Target, a helix-turn-helix domain protein: MLGGDRLKFLRIYHSLTQKHMAECLGCSTRWIKGIERCEVIPTEKMYHDWLDCCYGLLKPREEKKTSKKAKVKNNSVKQ

Starting antibody Fv, numbered sequentially along each chain: VH: QVQLQQSGAELVKPGASVKLSCKASGYTSTGFVSYWVKQRPGQGLEWIGEISSDIDYTNFNEKFKSKATLTVDKSSSTAYMQLSSLTSEDSAVYYCTRLGDSVYWGQGTLVTVSA VL: DIQMTQSPASLSVSVGETVTITCRASENINKRLAWYQQKQGKSPQLLVYAASNLADGVPSRFSGSGSGTQYSLKINSLQSEDFGSYYCQHLSNPPYTFGGGTKLEIK

All structures and binding effects here are computed, not measured.

## Variant 1

Problem: Does light Y96→K, in CDR-L3, retain, exceed or fall short of the starting design's predicted binding?

Solution: It exceeds it and becomes the running best. The tyrosine only grazes target H14 and Y55, whereas the flexible lysine hydrogen-bonds to H14. That bond plausibly outweighs the one lost between heavy S29 and the target M1 backbone.

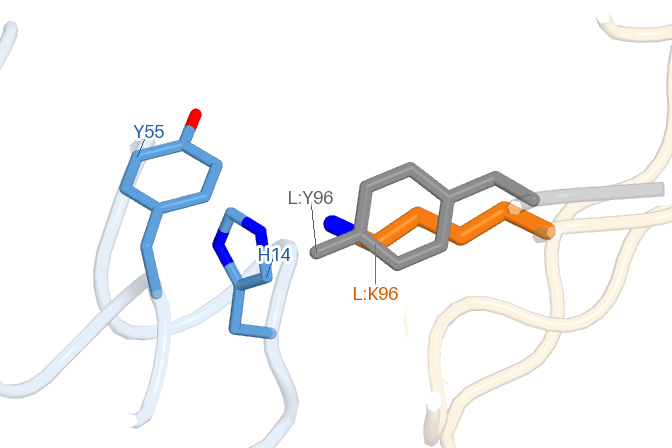
Light Y96→K near target H14 and Y55, with the old side chain gray, the new one orange and target residues blue. Dashes in these pictures mark polar contacts in a single prediction; the description keeps to bonds found in a majority of the models.

## Variant 2

Problem: Would heavy I55→Q, in CDR-H2, strengthen the modelled grip?

Solution: No, it weakens it greatly. Isoleucine rests against target H48, L51 and D52, and with glutamine the model cannot place the binder reliably. This helical surface probably prefers a branched hydrophobic group to a polar amide.

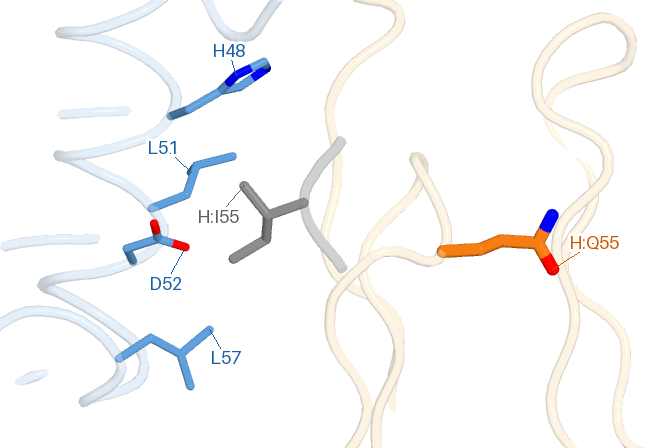
Heavy I55→Q overlaid on the earlier pose, with target H48, L51 and D52.

## Variant 3

Problem: After heavy D54→G, in CDR-H2, does predicted binding go down?

Solution: Yes, sharply. The aspartate touches and hydrogen-bonds to target Y47, while its backbone bonds to target H48. Glycine leaves the pose uncertain, perhaps because it removes the carboxylate and loosens the loop.

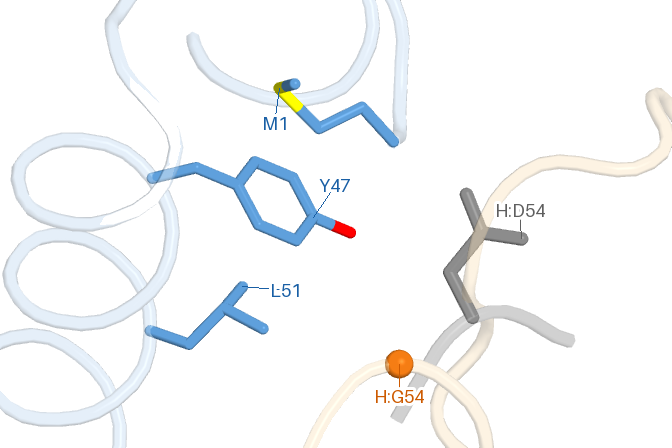
Heavy D54→G near target M1, Y47 and L51.

## Variant 4

Problem: Does heavy E50→F, in CDR-H2, retain, exceed or fall short of the running best's predicted binding?

Solution: It falls short. Both side chains lie against target Y55, but the ring seems to disturb its neighbours: heavy I55 loses target L51, and heavy Y57 loses target Y55. New contacts from light L46 to target Y13 and light N93 to target K59 evidently do not compensate.

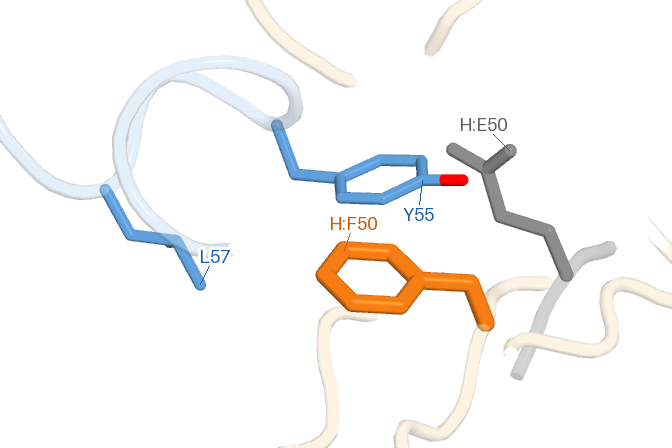
Heavy E50→F near target Y55 and L57.

## Variant 5

Problem: Would light L91→F, in CDR-L3, tighten the predicted hold on the target?

Solution: No, it loosens it considerably. Phenylalanine meets target Y13 just as leucine does, and a potentially repulsive approach between heavy D101 and target D5 even disappears. The contacts do not explain the loss, though the ring may be too bulky.

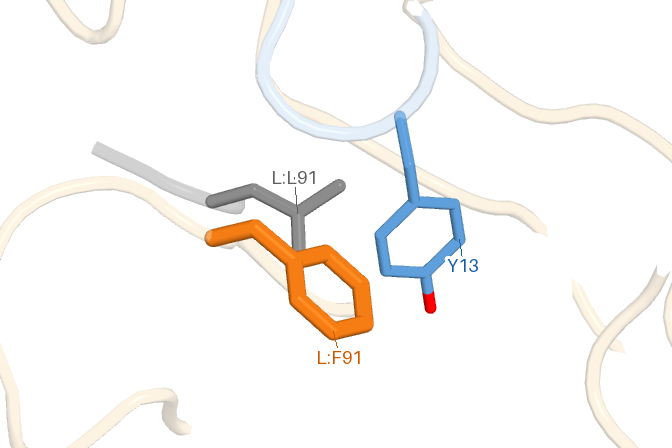
Light L91→F beside target Y13.

## Variant 6

Problem: After light N53→Y/Q89→L, in CDR-L2 and CDR-L3, does computed binding drop?

Solution: Yes, steeply. Light N53 only brushes target I12, and light Q89 target Y13, yet replacing these amides with more hydrophobic groups leaves no dependable pose. Such faint contacts explain little, and either replacement could be responsible.

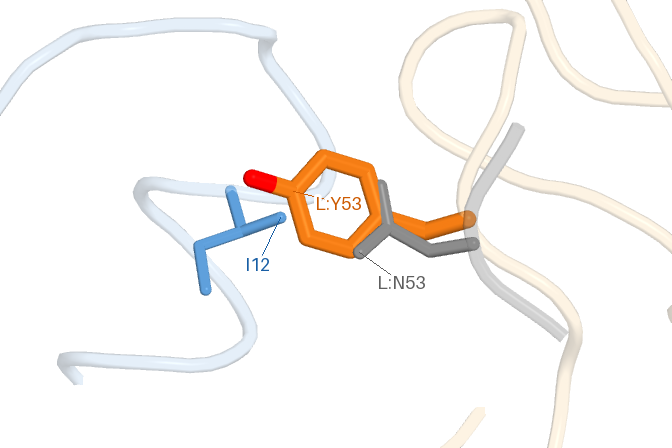
Light N53→Y near target I12.

## Variant 7

Problem: Does heavy S102→A, in CDR-H3, retain, exceed or fall short of the running best's modelled binding?

Solution: It falls short. Both residues skim target F9, and heavy D101 no longer sits near the like-charged target D5, so the contacts offer no explanation. The missing hydroxyl might help shape the loop.

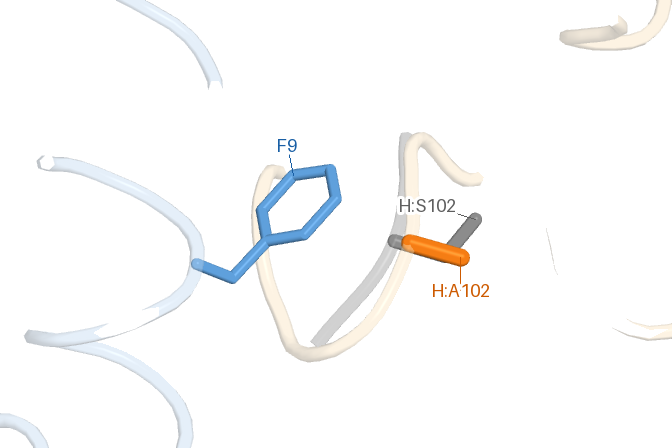
Heavy S102→A near target F9.

## Variant 8

Problem: Would heavy I55→P/light A50→P, in CDR-H2 and CDR-L2, strengthen the predicted grip?

Solution: No, it becomes much weaker. Heavy I55 covers target H48, L51 and D52, and light A50 touches target I12; with the prolines, the binder's position is uncertain. Proline restricts the backbone and could distort either loop.

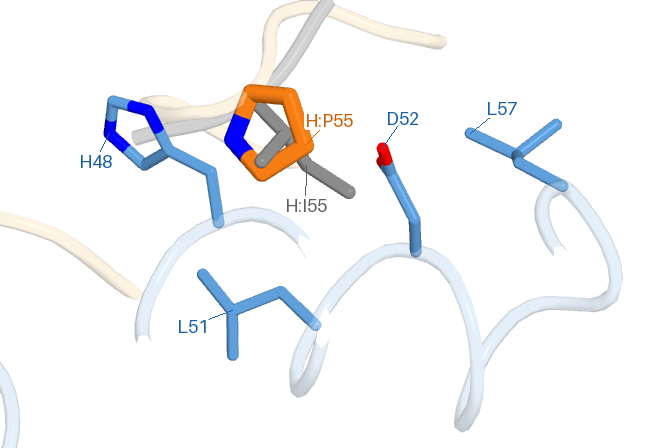
Heavy I55→P overlaid on the earlier pose, with target H48, L51 and D52.

## Variant 9

Problem: After light R32→I/Y49→N, in CDR-L1 and the framework, does predicted binding decline?

Solution: Yes, severely. Light R32 hydrogen-bonds to the target H14 backbone, and light Y49 spreads across target F9, I12 and Y13. No reliable pose remains. Isoleucine has no side-chain donor and asparagine lacks the broad ring, so either could account for the loss.

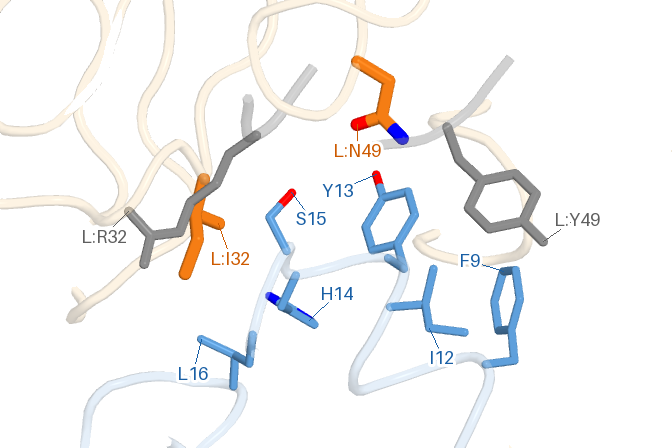
Light R32→I/Y49→N near target F9, I12, Y13 and H14.

## Variant 10

Problem: Does heavy S52→D, in CDR-H2, retain, exceed or fall short of the running best's computed binding?

Solution: It falls far short. Serine sits at the edge of target L51, and aspartate leaves the docking uncertain. A charge is probably costly beside this hydrophobic residue, especially with heavy E50 and D54 already in the loop.

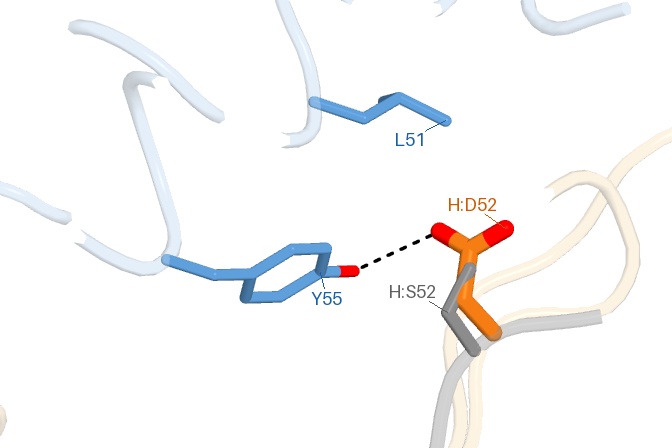
Heavy S52→D near target L51 and Y55.

## Variant 11

Problem: Would heavy S52→Y/D54→A/light N30→T/K96→F improve the modelled grip?

Solution: No, it weakens it greatly, and the pose becomes unreliable. The side chains that hydrogen-bond to target Y47 (heavy D54) and H14 (light K96) are both gone. Heavy S52 and light N30 only graze target L51 and S15, respectively. Losing heavy D54 echoes variant 3, but no replacement is isolated here.

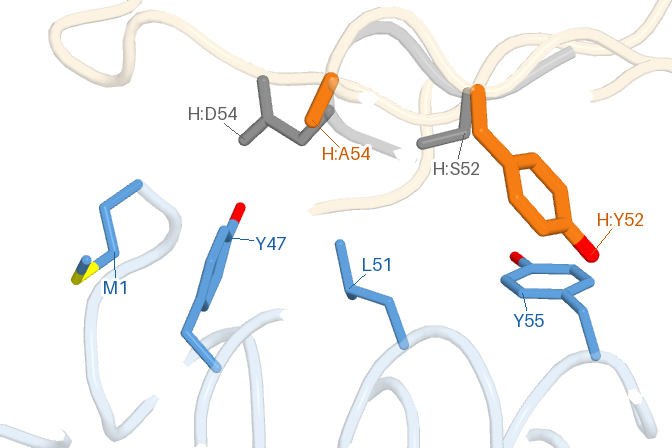
Heavy S52→Y/D54→A overlaid on the earlier pose, with target Y47, L51 and Y55.

## Variant 12

Problem: After light R32→K, in CDR-L1, does predicted binding go down?

Solution: No, it rises, and this becomes the running best. Lysine keeps both the positive charge and the hydrogen bond to the target H14 backbone. The unchanged contact does not explain the gain, though the smaller tip may fit more easily.

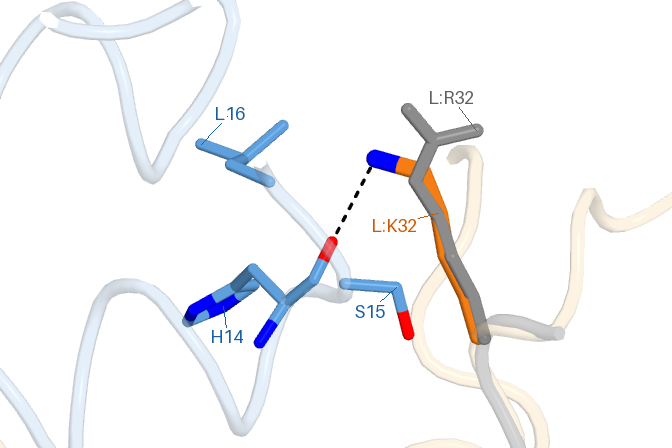
Light R32→K near target H14, S15 and L16.

## Variant 13

Problem: Does heavy G31→N/S52→V/S102→T/light L91→I retain, exceed or fall short of the running best's predicted binding?

Solution: It exceeds it, and all four replacements carry forward. In CDR-H1, where glycine makes only glancing contact, heavy N31 rests on target L2 and hydrogen-bonds to Y47. Heavy V52 brings a small, uncharged group against target Y55. Light I91 reaches target H14 as well as Y13, while heavy T102 keeps a hydroxyl and still skims target F9.

Elsewhere, heavy L99 trades target L10 for F9, and heavy T30 loses its bond to the target M1 backbone. Closer packing plausibly helps, but the credit belongs to the set.

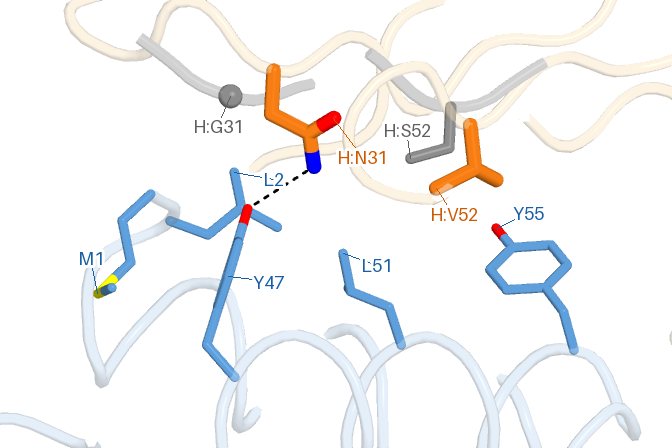
Heavy G31→N/S52→V near target L2, Y47, L51 and Y55.

## Variant 14

Problem: Would heavy N31→S/light S92→R strengthen the computed grip?

Solution: Yes, and the pair joins the running best. Heavy S31 keeps asparagine's contacts with target L2 and Y47 and adds a hydrogen bond to the M1 backbone. Light 92, in CDR-L3, has no lasting target contact before or after, but light N30 gains a backbone bond to target S15. The new bonds may explain the gain, though neither replacement is tested alone.

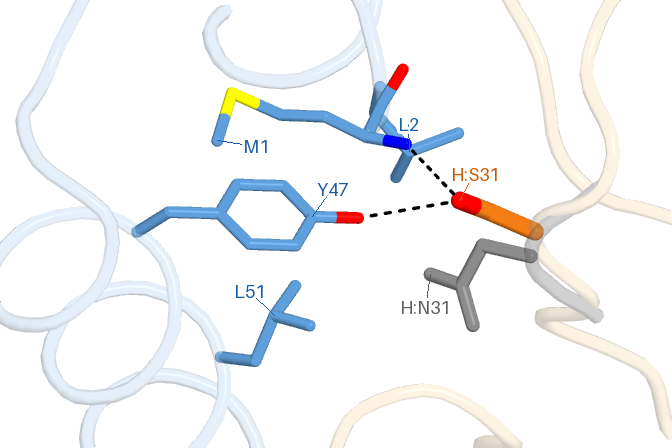
Heavy N31→S near target M1, L2 and Y47.

## Variant 15

Problem: After heavy T28→E, in CDR-H1, does predicted binding fall?

Solution: No, it stays about level, and the running best keeps threonine. Glutamate could in principle pair with target R6, but like threonine it only brushes that residue.

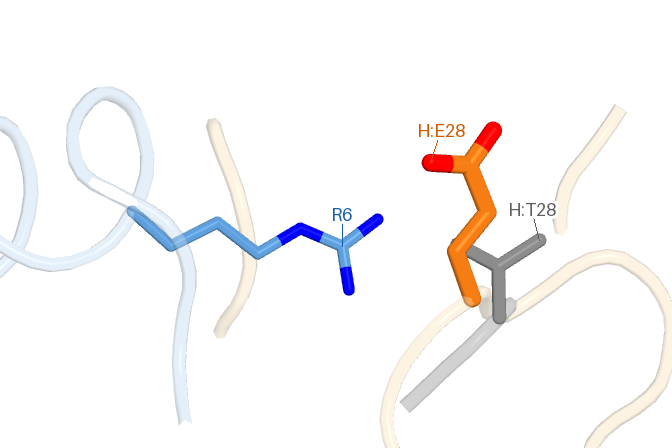
Heavy T28→E near target R6, with the old binder overlaid on the new pose.

## Variant 16

Problem: Does heavy Y27→R/V52→I/D54→K/light Y49→W retain, exceed or fall short of the running best's modelled binding?

Solution: It falls far short, with no trustworthy pose. Heavy Y27 lies against target R6, which arginine might repel. Lysine reverses the charge of heavy D54, the partner of target Y47. Heavy V52 (on target Y55) and light Y49 (on target F9, I12 and Y13) both grow and might crowd their sites. These effects cannot be separated.

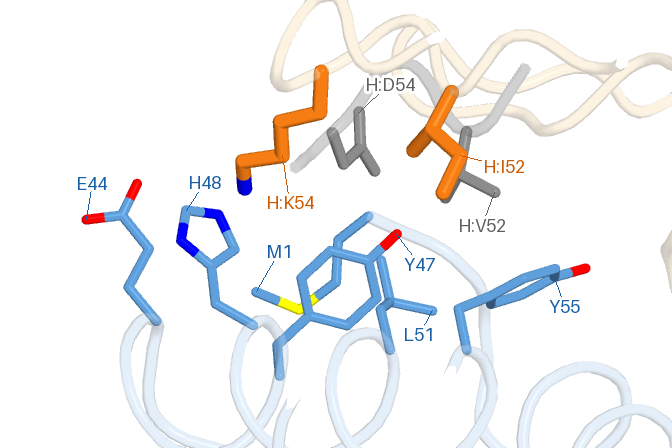
Heavy V52→I/D54→K overlaid on the earlier pose, with target Y47, H48, L51 and Y55.

## What the predictions favor

Variant 14 is the overall best, predicted to bind far better than the start and with a confidently modelled interface. It carries heavy G31→S/S52→V/S102→T and light R32→K/L91→I/S92→R/Y96→K.

Final sequence: VH: QVQLQQSGAELVKPGASVKLSCKASGYTSTSFVSYWVKQRPGQGLEWIGEIVSDIDYTNFNEKFKSKATLTVDKSSSTAYMQLSSLTSEDSAVYYCTRLGDTVYWGQGTLVTVSA VL: DIQMTQSPASLSVSVGETVTITCRASENINKKLAWYQQKQGKSPQLLVYAASNLADGVPSRFSGSGSGTQYSLKINSLQSEDFGSYYCQHIRNPPKTFGGGTKLEIK

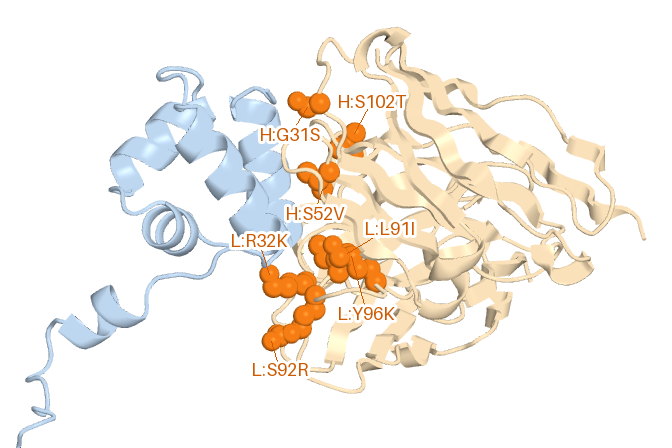
The final complex, with the target pale blue, the binder pale orange and side chains that differ from the start as orange spheres.

The predictions favor hydrophobic cover on two helical patches. Target F9, I12 and Y13 take the ring of light Y49 and aliphatic groups at light 46, 50 and 91 and heavy 99 and 103. Target H48, L51 and Y55 are covered by heavy I55, V52, V33, E50 and Y57. Toward the target's N-terminus, heavy Y27 rests on R6.

Around these patches, they favor well-placed hydrogen bonds: heavy D54 to target Y47 and H48, the small heavy S31 to target M1 and Y47, and light K32 to the target H14 backbone. Lysine is also preferred to tyrosine at light 96, although its bond to target H14 is not evident in the final model.

The replacements to avoid, each predicted to weaken binding on its own, are phenylalanine at heavy 50 or light 91, aspartate at heavy 52, glycine at heavy 54, glutamine at heavy 55 and alanine at heavy 102. Overall, the predictions favor compact side chains that fill the existing contacts while preserving their polar partners.